# Shaping a minibinder for succinate dehydrogenase assembly factor 2

The starting design is a helical minibinder of 94 residues with no reliably predicted position on its target, succinate dehydrogenase assembly factor 2 from unclassified Zetaproteobacteria. All structures and effects here are computed, and none has been confirmed by experiment.

Target sequence, possibly a single domain: MSMTESPEQALQLRRLRYRLQRLGMLELEEWLGRLEPAISRGDPPVIEAAQQLMQMQTPQLLAMMHDELQLPDVLRPWLQVKA

Starting binder: MPRRYSREEARRIYRETTEKAARGEDEDYIVQYKAGLRVARRHNPEMYEELRRVRTSGEFARVMRRHEGRIDLREVVSYAEYFRRRLRRYLRAQ

Modelled complex:
């Protein structure tokens, strides 16, 4: 199988989602699942922003999901809760 | 929605919750971080930008200590209480 330009980030996301699932943070886990297509697309600014987001701790991720901490602009098309 | 706390009481609670967060108490870290963001976003842009960059609970605690005298602690404590109730309800529903 040909690996795209973002295989490392896809693995990192799956590991994060698994950890959140184990913690019972199911809504947050589902929300982060929206990064899957963003990472698969492989756009470098999007990948860089996703990497930074995936290194955050649960409080920061919850704050972003709840619109209390501003999302990186390049991630809004994928992670913004309302269209 | 901030009320029910004297200034002295709010300071004690603020410090206690911040130290619990620093020690890795997840619930305290989550609620104090969200409350800090809420208040800082409106009243302390420097603190808000510092909170955005926090990567560890130790860094978080240092930011909260640095800005303790520059925000309304009663407001932070009230928001943290609100967020704690919502967090517990959310976790029970999982």
């Amino acid at each position: 199988m040909s690996m795209t330009e973002s295989p490392e980030q896809a693995l990192q996301l799956r590991r994060l989602r698994y950890r959140l699932q184990r913690l019972g943070m199911l809504e947050l886990e589902e929300w982060l699942g929206r990064l899957e297509p963003a990472i698969s697309r492989g756009d470098p600014p999007v990948i860089e922003a996703a990497q930074q987001l995936m290194q955050m701790q649960t409080p920061q991720l919850l704050a972003m999901m709840h619109d209390e901490l501003q999302l990186p602009d390049v991630l809004r098309p994928w992670l913004q809760v309302k269209a | 929605m901030p009320r029910r706390y004297s200034r002295e009481e709010a300071r004690r609670i603020y410090r206690e919750t911040t130290e619990k967060a620093a020690r890795g108490e997840d619930e305290d870290y989550i609620v104090q971080y969200k409350a800090g963001l809420r208040v800082a976003r409106r009243h302390n842009p420097e603190m808000y930008e510092e909170l955005r960059r926090v990567r560890t609970s130790g860094e978080f605690a240092r930011v909260m200590r640095r800005h303790e005298g520059r925000i309304d602690l009663r407001e932070v404590v009230s928001y943290a209480e609100y967020f704690r109730r919502r967090l517990r309800r959310y976790l029970r529903a999982q």

Each candidate makes replacements in the binder and is compared with the reference, the best design so far.

## 1. Y33L+L37T+R38Y

What happens when three side chains on the binder's second helix change together?

Result: The set is predicted to be damaging. It removes an aromatic ring, shrinks a leucine and trades a positive charge for tyrosine. Neither version docks reliably, so contacts offer no explanation.

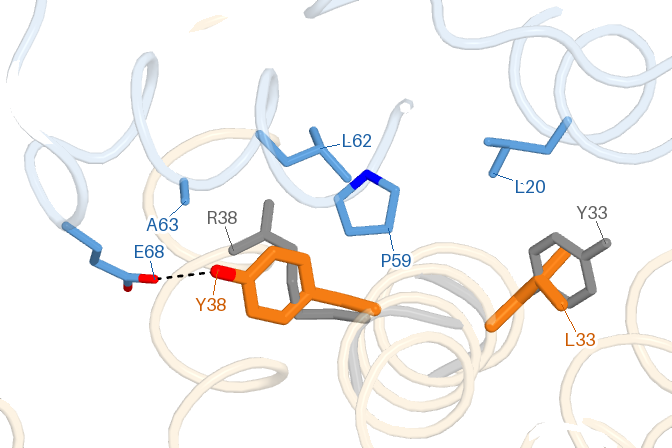
Y33L and R38Y near target Pro59, Ala63 and Glu68, with old side chains gray, new ones orange and target residues blue. Each close-up shows one of several predicted models, with close polar atoms joined by dashes; a bond that most other predictions lack is treated as absent in the text.

## 2. Y29N+K34Y+R41K

How does the same helix respond to asparagine, tyrosine and lysine?

Result: Binding is predicted to weaken. The aromatic ring at 29 goes, another appears at 34, and 41 stays positive. Placement remains uncertain, leaving the cause unclear.

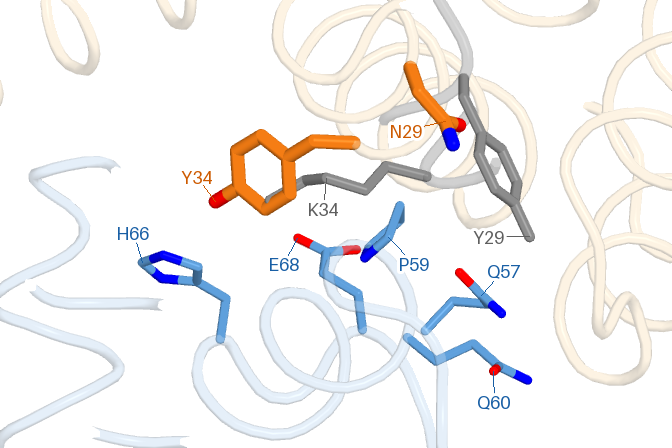
K34Y and Y29N with target Gln57, Pro59 and Glu68.

## 3. D26L+K34L+Q94N

What if two charges on helix 2 become leucines and the final residue shortens?

Result: This is predicted to strengthen binding greatly, and the candidate becomes the reference. A well-defined complex appears, with binder Leu34 against target Ala63 and binder Leu26 grazing target Leu23 and Thr58. Binder Asn94 has no stable partner. Leucine probably suits this largely nonpolar surface better than charges, which are costly to bury, although the replacements are not separated here.

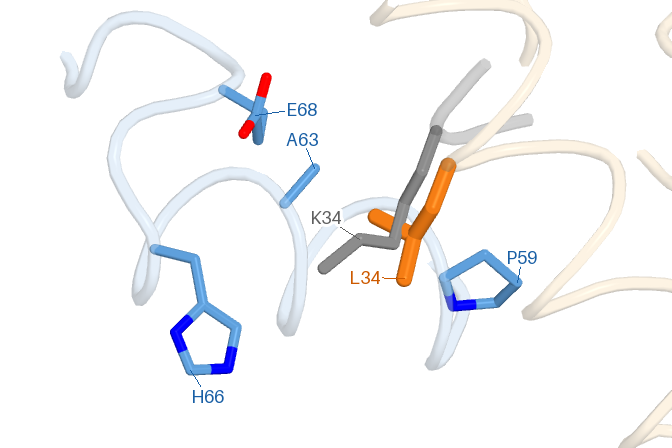
K34L with target Pro59, Ala63, His66 and Glu68.

## 4. T56S

Does a methyl group matter at binder loop position 56?

Result: The replacement is predicted to be tolerated, with essentially no change, and is not kept. Serine brushes target Gln57 just as threonine does, suggesting that the methyl adds little. Elsewhere, binder Asn94 settles against target Leu26.

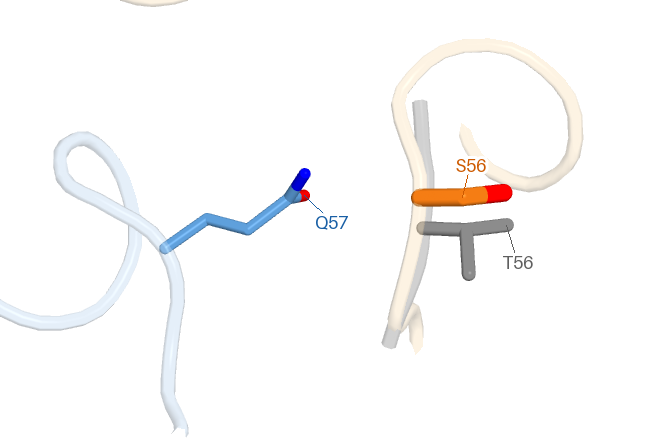
T56S beside target Gln57.

## 5. L34I+R55L+L87M

Can two helical leucines change shape while a loop arginine turns nonpolar?

Result: The prediction is much weaker binding, with no dependable placement. In the reference, binder Leu34 rests on target Ala63, binder Leu87 meets target Met25, and binder Arg55 skims target Gln55 and Gln57. Isoleucine branches closer to the backbone and methionine is more flexible, so either might fit less well.

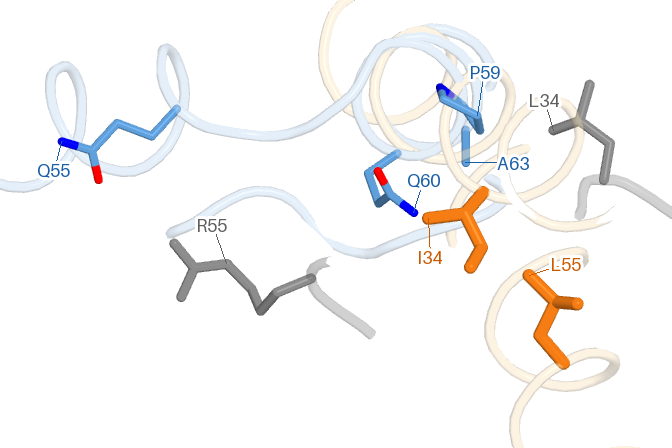
L34I and R55L with target Gln55, Pro59 and Ala63.

## 6. Y29L+Y33R+R38Y+T56S

What follows from replacing two tyrosines and an arginine on helix 2, alongside the loop serine?

Result: The combination is predicted to be severely damaging, and the docking becomes uncertain. Binder Tyr29 normally hydrogen-bonds to target Gln57 and Gln60, and both it and Tyr33 lie against target Pro59. Binder Arg38 forms a salt bridge with target Glu68. Aromatic rings pack well on proline, so their loss is a plausible cause, while T56S alone is neutral.

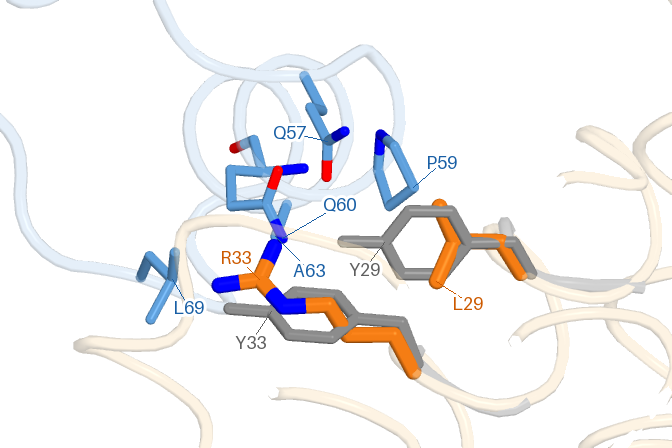
Y33R and Y29L with target Gln57, Pro59 and Gln60.

## 7. Y33W+L37I+R86E

How do a larger ring, a leucine isomer and a reversed charge fare?

Result: Predicted binding weakens sharply, and no clear arrangement survives. In the reference, binder Tyr33 covers target Pro59 and Gln60, binder Leu37 leans on target Glu68 and Leu69, and binder Arg86 only grazes target His66. Tryptophan and isoleucine preserve the general chemistry, so shape may matter, though the charge reversal could also contribute.

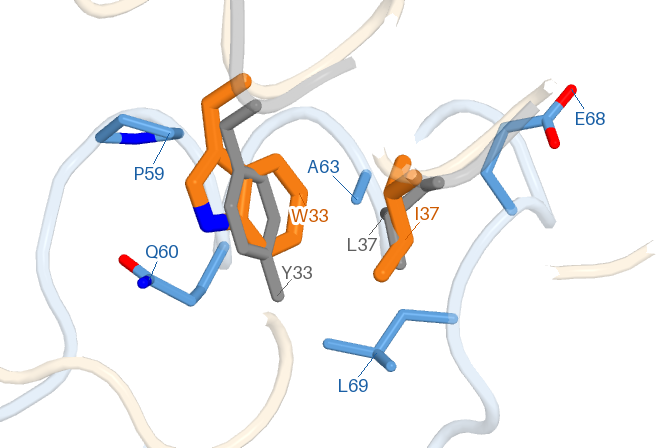
Y33W and L37I with target Pro59, Gln60, Glu68 and Leu69.

## 8. L26F+Y29S+L37G+Y90F

What do two phenylalanines and two much smaller residues do together?

Result: They are predicted to be very damaging, leaving the binder without a settled position. Serine cannot cover target Pro59 as binder Tyr29 does, and glycine removes the side chain at 37 while tending to destabilize helices. The phenylalanines enlarge binder Leu26, near target Leu23, and strip the hydroxyl from binder Tyr90, which rests on target Glu27. The two truncations are the likelier culprits.

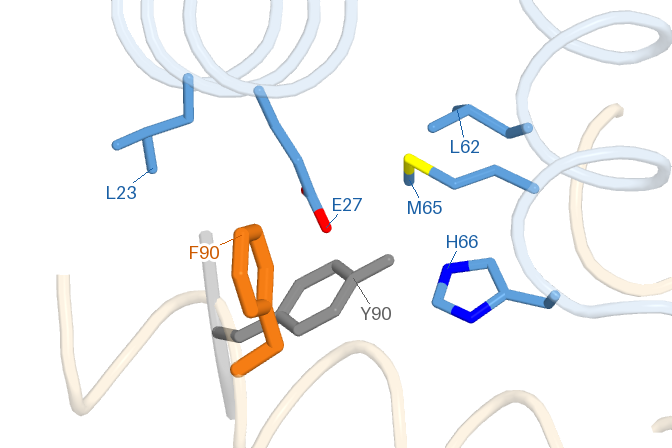
Y90F with target Leu23, Glu27 and Leu62.

## 9. L26D

What happens if binder position 26 alone returns to aspartate?

Result: The reversal is predicted to weaken binding. Leucine's light touch on target Leu23 and Thr58 disappears, and aspartate finds no lasting partner, so even this marginal nonpolar contact appears useful. The complex stays defined, suggesting that K34L and Q94N together suffice to position the binder.

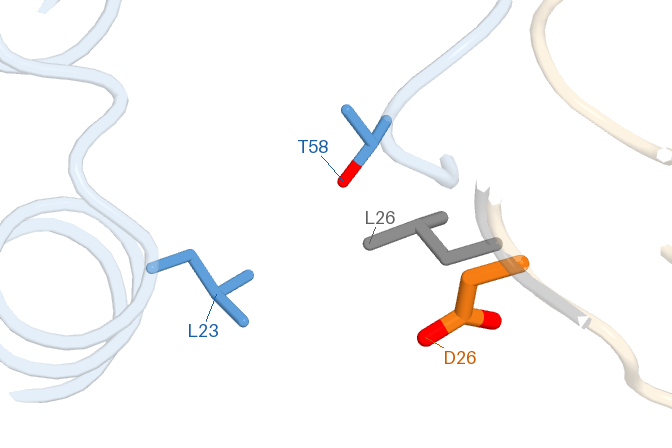
L26D with target Leu23 and Thr58.

## 10. L26I+I30V+L34F+R41I

How does helix 2 take three nonpolar swaps and an isoleucine in place of arginine?

Result: A large loss of binding is predicted, although the binder still docks. Its Ile26 presses on target Thr58, Val30 keeps isoleucine's contacts with target Pro59 and Leu62, and Phe34 reaches beyond target Ala63 to Leu62 and Glu68.

However, binder Ile41 loses arginine's hydrogen bond to the backbone of target Asp67, and binder Tyr48 loses its bond to the backbone of target Glu68. The wider packing apparently cannot compensate.

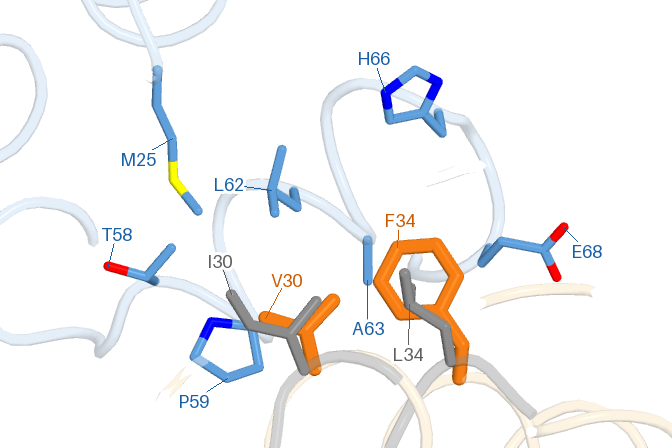
I30V and L34F with target Pro59, Leu62, Ala63 and Glu68.

## 11. L37Q+R41E+V54M+R92K

What comes of glutamine and glutamate on helix 2, with milder changes in a loop and helix 5?

Result: This set is predicted to be highly damaging, and its placement is unreliable. Glutamate at binder 41 cannot donate arginine's hydrogen bond and may be repelled by target Asp67 and Glu68. Glutamine makes the contact at 37 with target Leu69 polar. Binder Val54 and Arg92, which skim target Gln60 and rest on target Leu26 respectively, also change, so the blame cannot be assigned.

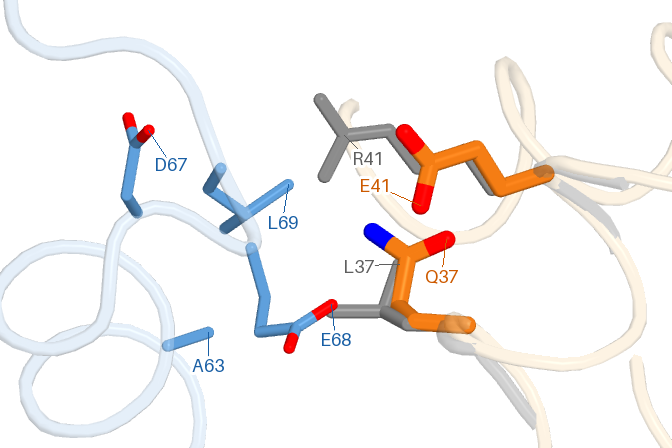
L37Q and R41E with target Asp67, Glu68 and Leu69.

## 12. R38F+T56S+H67Y+Y90R

What if one arginine leaves helix 2 and another joins helix 5, alongside a serine and a tyrosine?

Result: The combination is predicted to be advantageous, and all four replacements enter the reference. Binder Arg90 forms a salt bridge with target Glu27, where tyrosine only packed. Binder Phe38 gives up its predecessor's salt bridge and lies against target Glu68, which now pairs with binder Arg42. Binder Ser56 still brushes target Gln57, and position 67 remains without a steady contact.

Binder Leu34 and Asn94 also gain packing on target Leu62 and Leu26 respectively, while binder Leu91 leaves target Met25. Pairing both glutamates may explain the gain, but no single replacement can be credited.

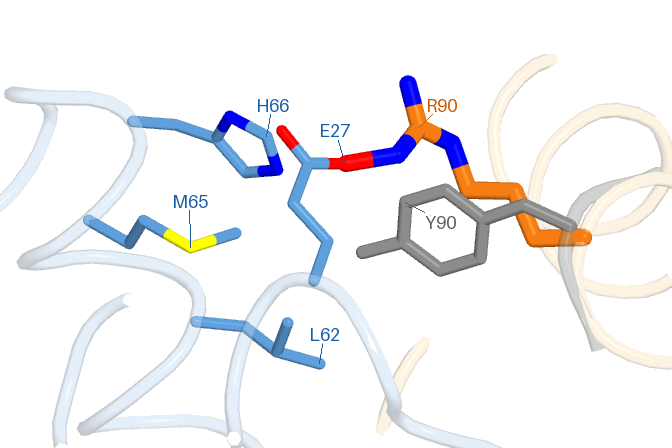
Y90R with target Glu27, Leu62 and His66.

## 13. L26D+Y33A+F38R+N94Q

How do three returns to starting residues combine with alanine at 33?

Result: Binding is predicted to become far weaker, with no convincing complex. Alanine removes the ring over target Pro59 and Gln60, and aspartate, already unfavorable alone, replaces the leucine on target Leu23. Binder Phe38 on target Glu68 goes too, as does binder Asn94, which hydrogen-bonds to the backbone of target Gly24. Several losses probably add up.

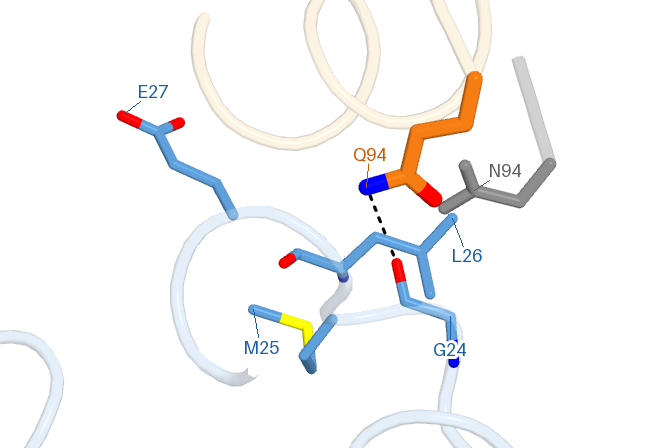
N94Q with target Gly24, Met25 and Leu26.

## 14. Y29F+L87I+L91S

What is the effect of removing a tyrosine hydroxyl and changing two leucines on helix 5?

Result: The effect is predicted to be strongly damaging, and the binding position becomes doubtful. Phenylalanine keeps the ring of binder Tyr29 but lacks the hydroxyl for bonding to target Gln57 and Gln60. Binder Leu87 and Leu91 normally cover target Met25 and Gly24, and isoleucine and serine may fit that loop poorly. Either region could be responsible.

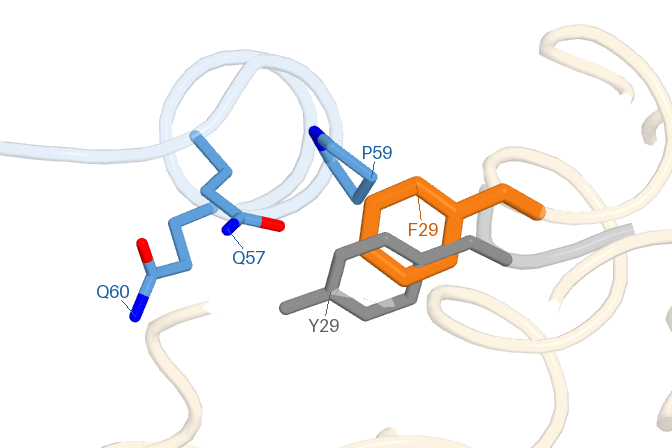
Y29F with target Gln57, Pro59 and Gln60.

## 15. R52A

What happens when an arginine on binder helix 3 is cut back to alanine?

Result: This is predicted to strengthen binding, and the candidate becomes the reference. Arginine packs against target Leu69, whereas alanine hardly reaches it, so contacts alone do not explain the gain. Removing a bulky, charged group beside a nonpolar residue may help, as may alanine's preference for helices.

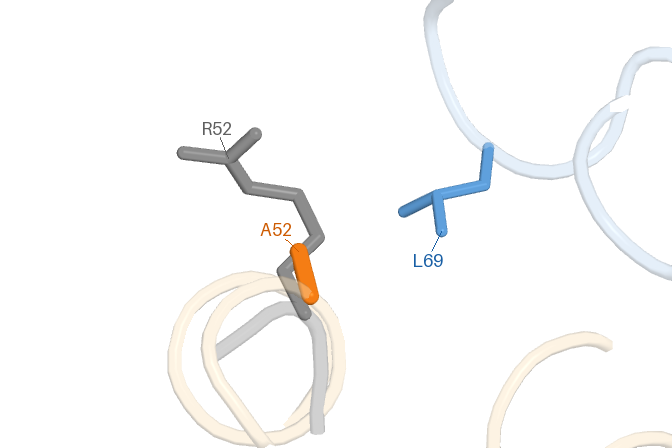
R52A beside target Leu69.

## 16. L37A+R42Y+R55Y+N94M

How does the binder handle two new tyrosines, an alanine and a terminal methionine?

Result: Much weaker binding is predicted, and the binder has no reliable placement. Target Glu68 is normally flanked by binder Leu37 and paired with binder Arg42, roles that alanine and tyrosine are ill-suited to fill. Methionine lacks the amide of binder Asn94, which bonds to target Gly24. Binder Arg55 only skims target Met56 and Gln57, so the other changes seem likelier causes.

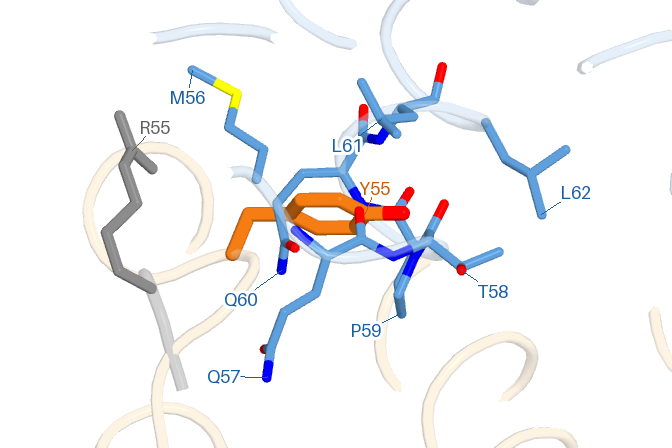
R55Y with target Met56, Gln57 and Gln60.

## What the predictions favor

Candidate 15 is the best design overall. It carries D26L+K34L+R38F+R52A+T56S+H67Y+Y90R+Q94N and has a confidently modelled interface, with far stronger predicted binding than the start.

Final binder: MPRRYSREEARRIYRETTEKAARGELEDYIVQYLAGLFVARRHNPEMYEELARVRSSGEFARVMRRYEGRIDLREVVSYAEYFRRRLRRRLRAN

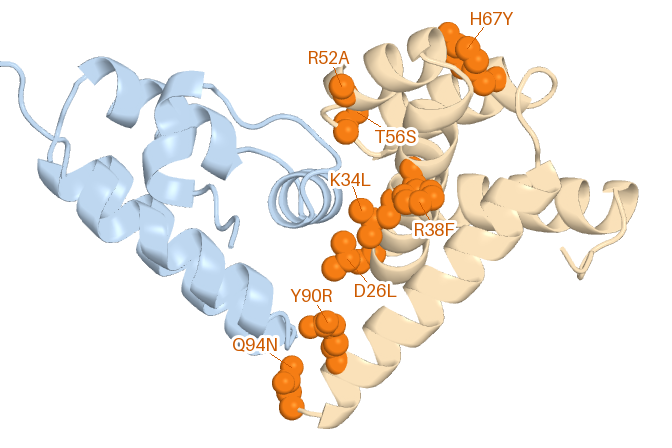
The final complex, with the target pale blue, the binder pale orange and side chains that differ from the start as orange spheres.

The predictions favor a nonpolar face on binder helix 2. Leu26 meets target Leu23, while Ile30 and Leu34 cover the target helix from Thr58 to Ala63. Binder Tyr29 and Tyr33 supply rings against target Pro59, with Tyr29 also hydrogen-bonding to target Gln57 and Gln60.

At the target's acidic loop, the favored design combines packing from Leu37 and Phe38 with salt bridges from Arg41 and Arg42, all directed at target Glu68. Binder Arg41 and Tyr48 also bond to the loop's backbone. At the other edge, binder Leu87, Leu91 and Asn94 hold the target's Gly24 to Leu26 stretch, and binder Arg90 pairs with target Glu27.

Single replacements favor leucine over aspartate at binder 26 and alanine over arginine at 52, while 56 accepts serine or threonine. The remaining evidence comes from combined changes, but it argues against replacing the tyrosines at 29 and 33, shrinking or reshaping the leucines at 34, 37 and 87, or removing the arginines that face the acidic loop.